An arginine on one of the target's helices is the most distinctive residue of this site: the starting binder meets it with a salt bridge, a backbone hydrogen bond and leucine packing all at once. The target is an HTH gntR-type domain-containing protein, and the binder is a helical minibinder of 66 residues. Every structure and outcome here is computed, and none is measured.

Target sequence: MEFRENEAIYMQIAGYVTENIMLEKWLPEEKLPSVRELAADLQVNPLTVVRAYEFLQGKEVIANKRGIGFFIAVDAVQKVKNYSKERFLGQELPELFKSMYLLGISVEDIAERFEIFKAQNYQTK

Starting binder sequence: SLDRWIRRFERLVAAGAGPEQFREFVGDLLGEDDAALEAFRRFYRRNRARYSPDARRRVDFFLDLV

A model of the two together, with the target as the first chain:
């Protein structure tokens, strides 16, 4: 996994996990990869995975079954969507709006580009 | 050795260590081979009841990652 320099590594690992949950590659009530397995797969220090799992448990996306391991929460997809939407609207979108204002990019331009993006990357039929 | 890990763990518990210290402890422990990890897991499972409820609340999350 290749990491961006402008974001903490453990947050990017948390993003990897939540993406797999939203894409339904990892399903509710399934057991998560162990810290060592995920750290090996992503080629990161296990401590960084520990911190990512700690963050996700704090968001109630994953749950601990003591002595057994960590599992994807029953309502994880909804929890991830809520968290991701709040972060996007509250943190990412304002930066986008600032760029749009400075560059003279209209909402209509964005709407058109979004429809093209969906058609190119996701099947709508 | 197991004794070294146990002594380090018990020092952290006695000091009232917080999440940062236990996270670091578990991160270091996860660098050991499988036999060392299993030995420590067995130690904690057998001895957990001897720790105060407050101590258990502080460490259970991290030790379940092992």
């Amino acid at each position: 996994m290749e990491f961006r320099e402008n974001e903490a590594i453990y947050m990017q690992i948390a993003g990897y996990v939540t993406e797999n949950i939203m894409l339904e590659k990892w399903l509710p009530e399934e057991k998560l990869p162990s810290v060592r397995e995920l750290a090996a797969d992503l080629q990161v220090n296990p401590l960084t995975v520990v911190r990512a799992y700690e963050f996700l448990q704090g968001k109630e996306v994953i749950a601990n079954k003591r002595g057994i391991g960590f599992f994807i929460a029953v309502d994880a997809v909804q929890k991830v969507k809520n968290y991701s939407k709040e972060r996007f609207l509250g943190q990412e979108l304002p930066e986008l709006f600032k760029s749009m204002y400075l560059l003279g990019i209209s909402v209509e331009d964005i709407a058109e580009r979004f429809e093209i993006f969906k058609a190119q990357n996701y099947q709508t039929k | 050795s197991l004794d070294r890990w146990i002594r380090r763990f018990e020092r952290l518990v006695a000091a009232g260590a917080g999440p940062e210290q236990f996270r670091e402890f578990v991160g270091d422990l996860l660098g050991e081979d499988d036999a060392a990890l299993e030995a420590f897991r067995r130690f904690y499972r057998r001895n957990r009841a001897r720790y105060s409820p407050d101590a258990r609340r502080r460490v259970d999350f991290f030790l379940d990652l092992v």

That arginine, target R36, is met by binder L30, E32, D34 and L37. On binder helix 4, F61, F62 and L65 cover a largely hydrophobic patch around target V35, V50, Y53 and F70, while binder D64 hydrogen-bonds to target N64. Binder R23, on helix 2, forms a salt bridge with target E54. Each mutant is made from the current lead, initially this design, and substitutions always refer to the binder.

L30H/E32D/R48E scores below the current lead. L30 lies against target V35, R36 and P46, where histidine is a more polar occupant. E32D shortens the loop residue whose backbone bonds to target R36, and R48E reverses a positive charge near target R66. The mutant cannot be placed reliably on the target, so its new contacts are unknown.

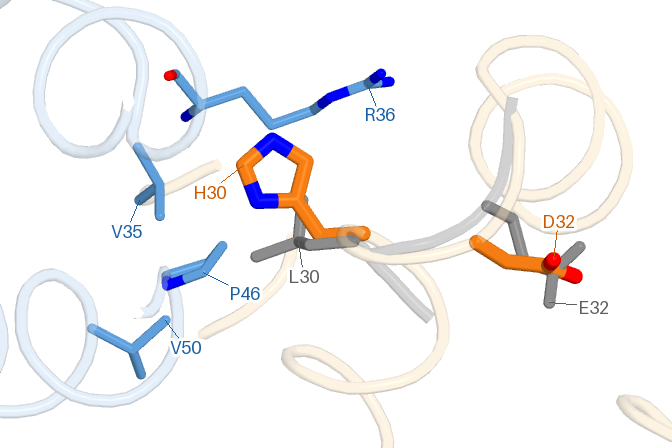
L30H and E32D overlaid on the earlier pose, with old side chains gray, new ones orange, and target V35, R36, P46 and V50 blue. Here and below, any dashes link polar atoms that lie close in one sampled model; the text follows the consensus of the predictions, so the two can differ.

For L37F/R48M/D60P, the predicted effect is negative. L37 on helix 3 rests against target R36, and binder R48 and D60 both touch target R66. No dependable complex emerges. Proline may distort helix 4, or phenylalanine may crowd the arginine, but these possibilities cannot be separated.

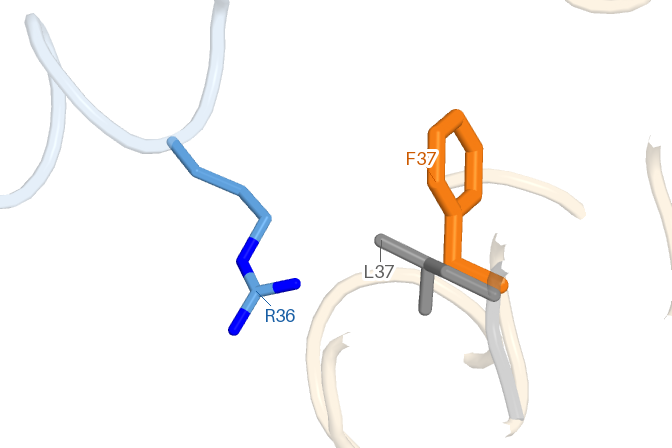
L37F overlaid on the earlier pose, beside target R36.

E24H/L37I/R48M/F61N is disfavored by the calculation. Of the replaced residues, F61 has the broadest contact, spanning target Y53, E54, Q57 and F70. A small, polar asparagine probably cannot cover that surface as a ring does. The binding geometry is uncertain, however, and the other substitutions may contribute.

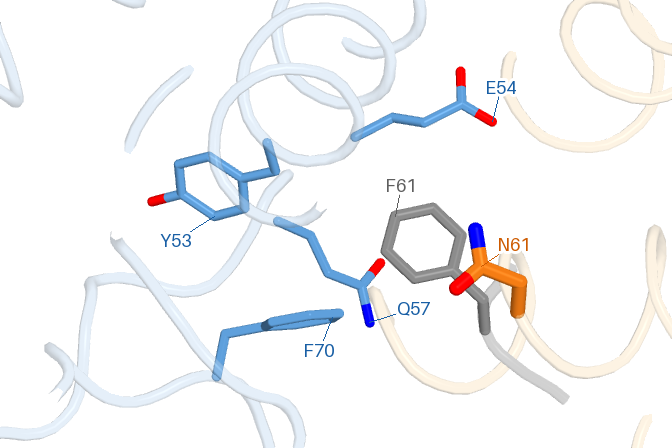
F61N with target Y53, E54, Q57 and F70.

With L65M, predicted binding is improved. Leucine and methionine at this helix 4 position touch the same target residues, V35, V50, Y53 and F70. The longer, unbranched methionine may settle more comfortably among them while keeping the contact hydrophobic. This mutant becomes the current lead.

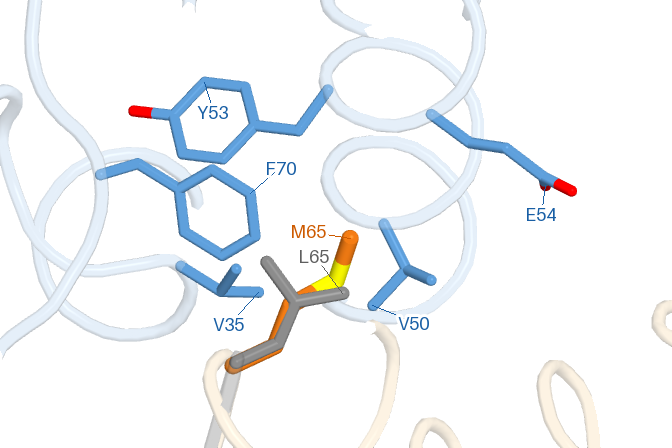
L65M among target V35, V50, Y53, E54 and F70.

R23W/E32D/R48D/D64Q scores far below the current lead. Tryptophan cannot reproduce the salt bridge from R23 to target E54. Glutamine lengthens and neutralizes D64, which in the lead hydrogen-bonds to target N64 and the backbone of target G67. Either change could be costly, though there is no trustworthy model of the new interface.

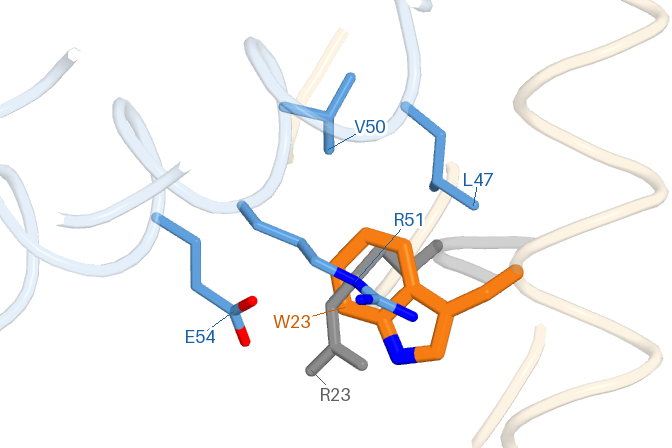
R23W with target L47, V50, R51 and E54.

Predicted binding is reduced for D3R/G16D/E24D. Binder D3 and G16 have no persistent contact with the target, and E24 only grazes target L47. The mutant's placement is unresolved, and the contacts do not explain the result.

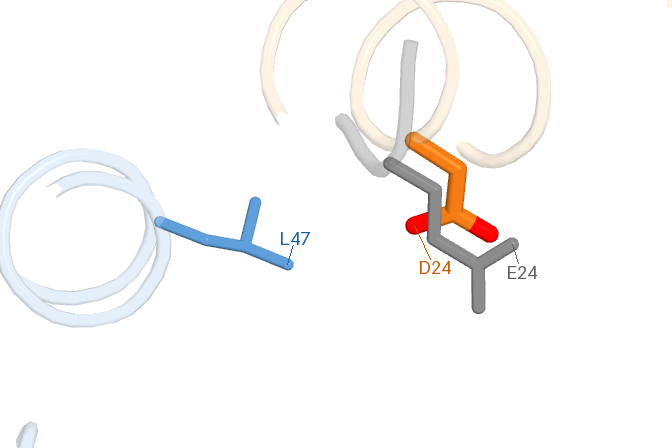
E24D near target L47.

The predicted effect of E32R/D34E/F62V/D64H is strongly negative. E32R puts a positive charge near target R36, while D34E lengthens that arginine's salt-bridge partner. On helix 4, valine replaces a ring lying against target V50 and E54, and histidine replaces the hydrogen-bonding aspartate. With several regions altered and no reliable complex, the cause cannot be assigned.

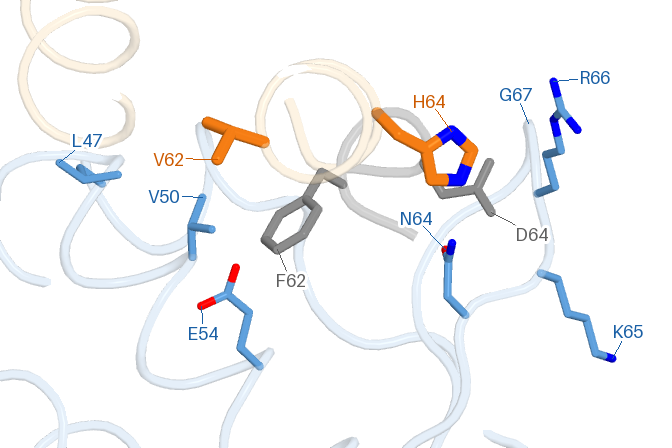
D64H and F62V with target residues including V50, E54, N64 and G67.

D33P scores below the current lead. D33 sits in the loop between helices 2 and 3 and only brushes target R36. Proline removes a negative charge and restricts the backbone, which might disturb the neighboring binder residues E32 and D34 in this background. The calculation gives no firm geometry to test that idea.

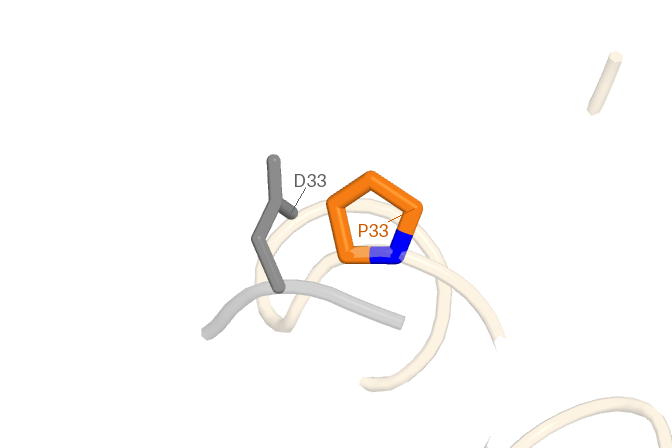
D33P, with no target residue close enough to be drawn.

R23L/L37G/R48Y/F62I is strongly disfavored by the calculation. It removes the charge paired with target E54, the leucine side chain against target R36 and the ring over target V50. Glycine may also loosen helix 3. No clear binding mode is found, and the cost may be shared among the substitutions.

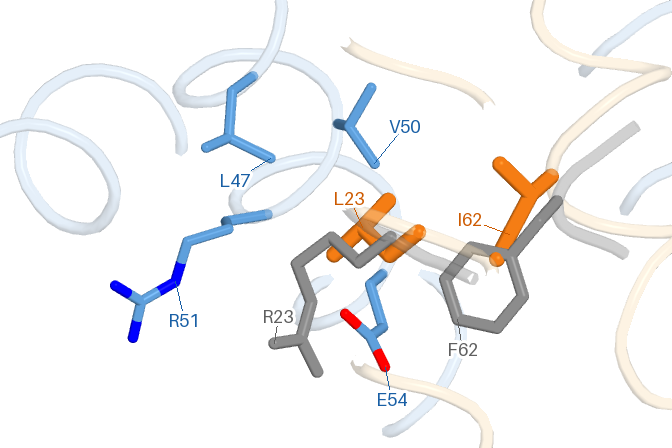
R23L and F62I overlaid on the earlier pose, with target L47, V50, R51 and E54.

G31A has a negative predicted effect. G31 ends helix 2 without a lasting target contact, and the mutant's position on the target is uncertain. The contacts offer no reason why an added methyl group should matter here.

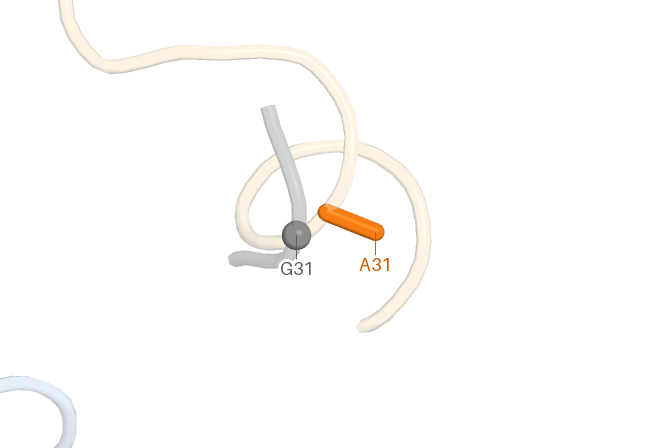
G31A, with no target residue within drawing distance.

With V66A, predicted binding is greatly reduced. V66 is the binder's last residue and makes no consistent target contact in the current lead. It adjoins binder M65, so an indirect effect is conceivable, but the mutant cannot be docked with confidence and the size of the drop is unexplained.

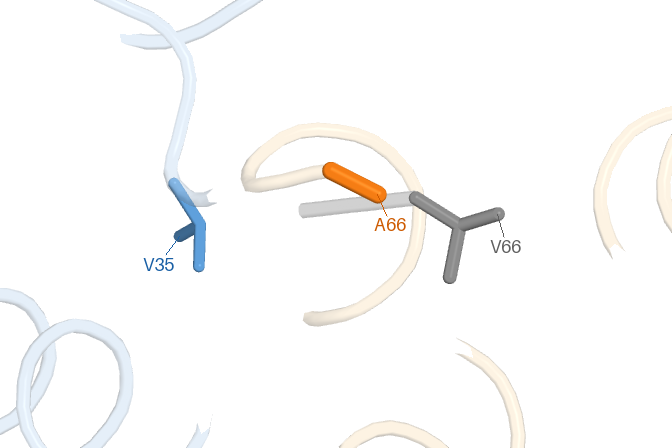
V66A near target V35.

V13A/P19R/D33P/R58Y scores above the current lead. On helix 2, P19 hardly reaches target E54, whereas R19 lies against it and forms a salt bridge, giving that glutamate another positive partner beside binder R23. A13 and Y58 make no stable target contact, and P33 just skims target R36. Elsewhere, binder L30 gains a backbone hydrogen bond to target R36, D64 meets target G67, and M65 reaches target E54. Packing is lost between L30 and target V35, and between binder R48 and D60 and target R66.

The salt bridge is a plausible source of the gain, although P19R is not tested alone. All four substitutions are carried forward, including D33P, which is disfavored by itself in the preceding lead.

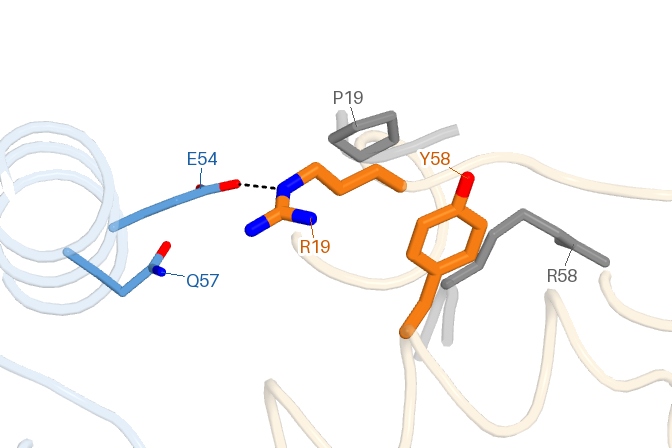
P19R and R58Y with target E54 and Q57.

E24D is favored by the calculation. The glutamate on helix 2 has no regular target contact in this background, while the shorter aspartate lightly touches target L47. Binder D64 also regains its hydrogen bond to target N64, so the benefit may come from a small shift of the interface. The earlier loss with D3R/G16D/E24D may therefore reflect the other substitutions or the older background. D24 joins the current lead.

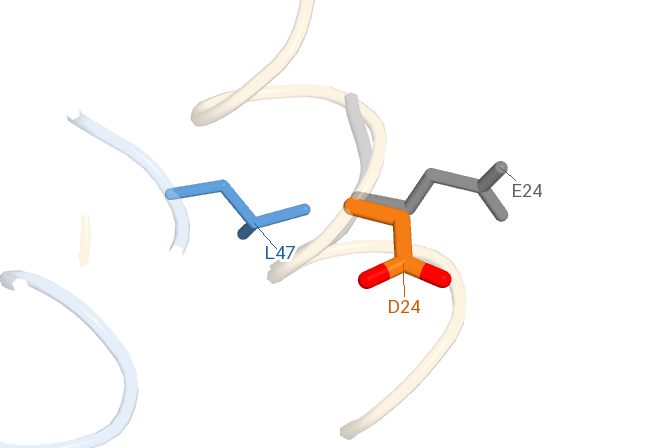
E24D beside target L47.

F22Y leaves predicted binding essentially unchanged. Neither ring at this helix 2 position engages the target steadily, so the added hydroxyl has no evident partner there. Binder D34 picks up packing against target R36 without a clear benefit, and the current lead keeps F22.

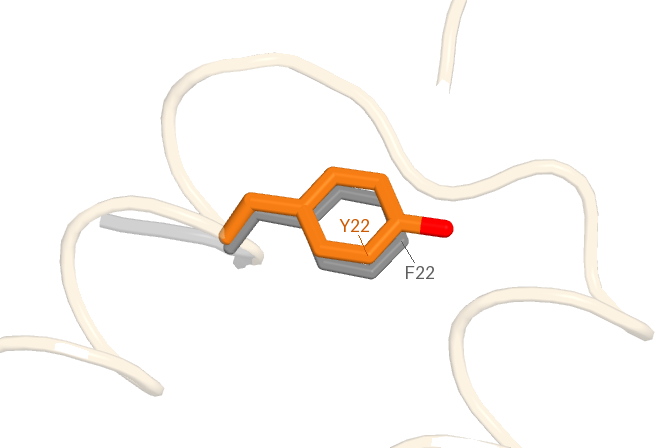
F22Y, with no target residue near enough to show.

For G31A/A36I/V66A, the predicted effect is positive. A31 now rests against target P46, a contact that binder L30 gives up, while I36 stays clear of the target. V66, which by this stage lies against target V35, becomes an alanine that only grazes target S34. Binder M65 gains both packing and a backbone-to-backbone hydrogen bond with target V35, and L37 gains contact with target R36.

The smaller terminal residue may let the end of helix 4 approach more closely. G31A and V66A are each disfavored alone in an earlier lead, so their effects appear to depend on the surrounding sequence. All three substitutions are carried forward.

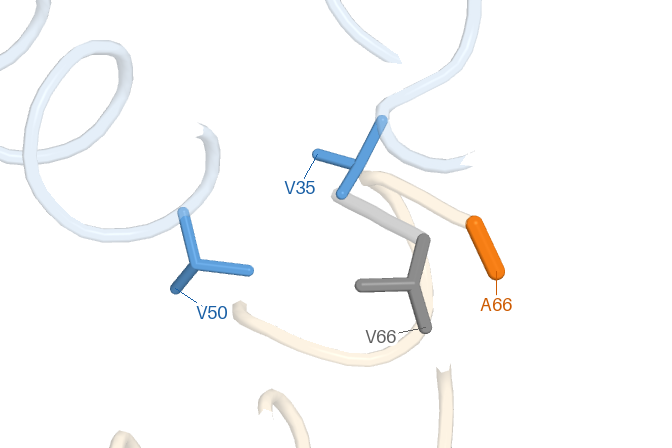
V66A with target V35 and V50.

R23H scores far below the current lead. R23 stretches along target V50 and R51 and pairs with target E54. Histidine is shorter and mostly neutral, and the mutant has no well-defined placement. This single substitution suggests that arginine's reach and charge outweigh any repulsion from target R51, even with binder R19 also serving the glutamate.

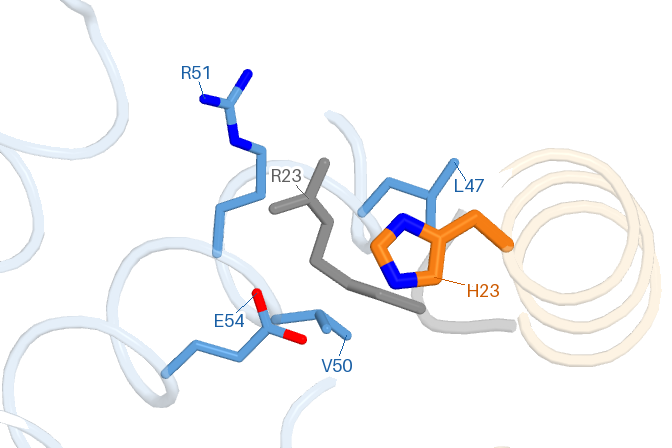
R23H with target L47, V50, R51 and E54.

Predicted binding is sharply reduced for L29E/L30F/E32D/D60L. L30 fits against target V35 and R36, and the backbones of L30 and E32 both bond to that arginine, which L29 scarcely touches. Phenylalanine may be too bulky here, and D60L removes a salt bridge that the lead now makes with target R66. The modelled complex is too uncertain to distinguish these explanations.

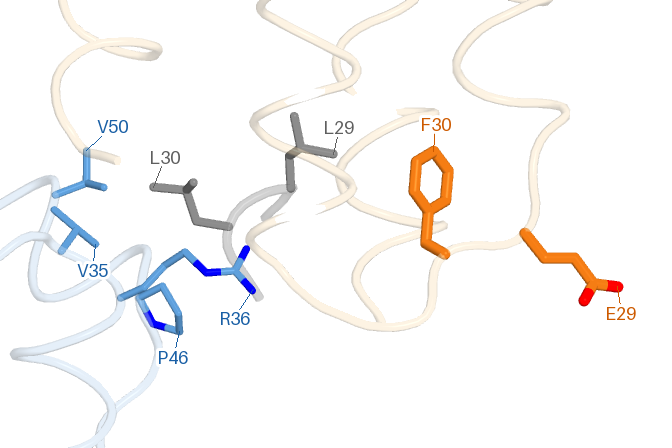
L30F and L29E overlaid on the earlier pose, with target V35, R36, P46 and V50.

The calculation strongly disfavors R19F/F62D/D64L. The side chains that pair with target E54 and hydrogen-bond to target N64 and G67 become hydrophobic, while the ring at 62 becomes a carboxylate beside target V50 and the acidic E54. Each looks like a chemical mismatch, although no credible arrangement is available to confirm it.

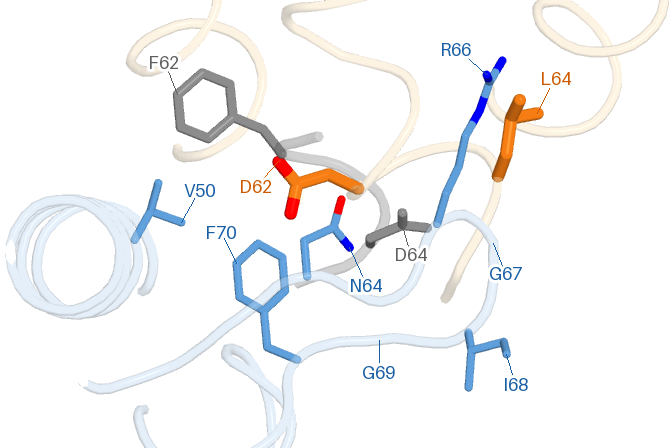
D64L and F62D overlaid on the earlier pose, with target residues including V50, N64, G67 and F70.

L29M/D64S/M65L has a large negative predicted effect. Position 29 remains in marginal contact with target R36. Serine at 64 loses the hydrogen bonds to target N64 and G67 and only brushes target N64, G69 and F70. Leucine at 65 keeps the backbone bond to target V35 but loses packing against target V35 and E54. Binder F61 also loses contact with target N64, while L30 regains target P46. The lost hydrogen bonds and the reversal of L65M probably both contribute, and the current lead stands.

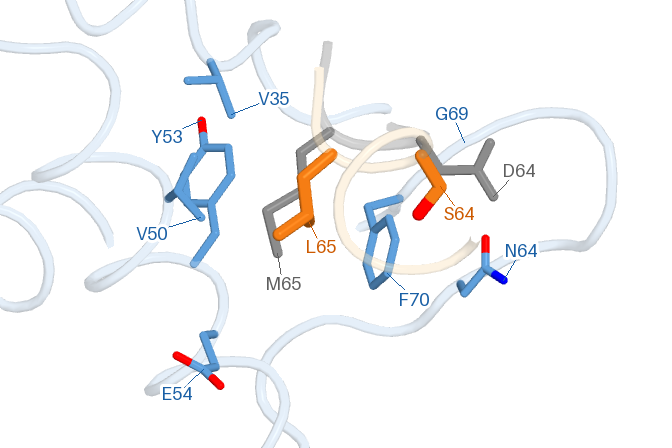
M65L and D64S with target V35, V50, Y53, E54, N64, G69 and F70.

The best design overall carries V13A/P19R/E24D/G31A/D33P/A36I/R58Y/L65M/V66A. It scores far above the starting binder, and its interface is predicted with confidence.

Final binder sequence: SLDRWIRRFERLAAAGAGREQFRDFVGDLLAEPDAILEAFRRFYRRNRARYSPDARRYVDFFLDMA

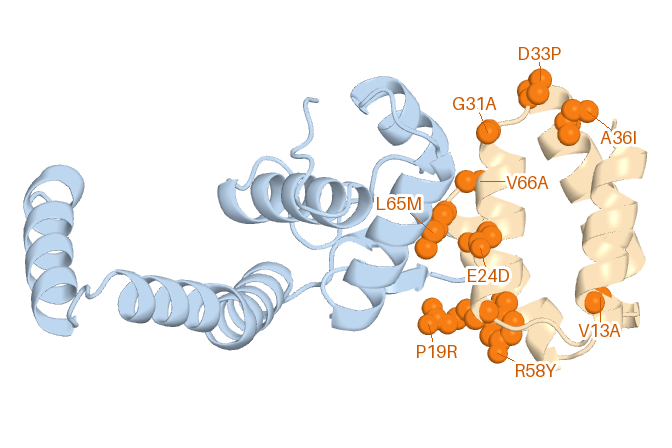
The final complex, with the target pale blue, the binder pale orange, and side chains that differ from the start as orange spheres.

The predictions favor a binder that covers the target's hydrophobic patch with helix 4 and secures its edges with polar contacts. Methionine is preferred over leucine at binder position 65, against target V35, V50, Y53 and F70. Beside it, the best design keeps aromatic rings at 61 and 62, an aspartate at 64 for target N64 and the G67 backbone, and another at 60 for target R66. Replacements at those four positions all occur in disfavored mutants, though always alongside other substitutions.

Target E54 is best served by long, positive side chains at binder positions 19 and 23, with the clearest evidence for R23, and aspartate is preferred over glutamate at binder position 24. Around target R36, the favored arrangement has binder leucines at 30 and 37, an acid at 34 and backbone hydrogen bonds from 30 and 32, with a small side chain at 31 against target P46. The predictions argue against removing these charge pairs, making the hydrophobic contacts polar or adding bulk around target R36. Binder positions 31, 33 and 66 are best judged in combination, since substitutions disfavored there singly appear in the design with the best predicted binding.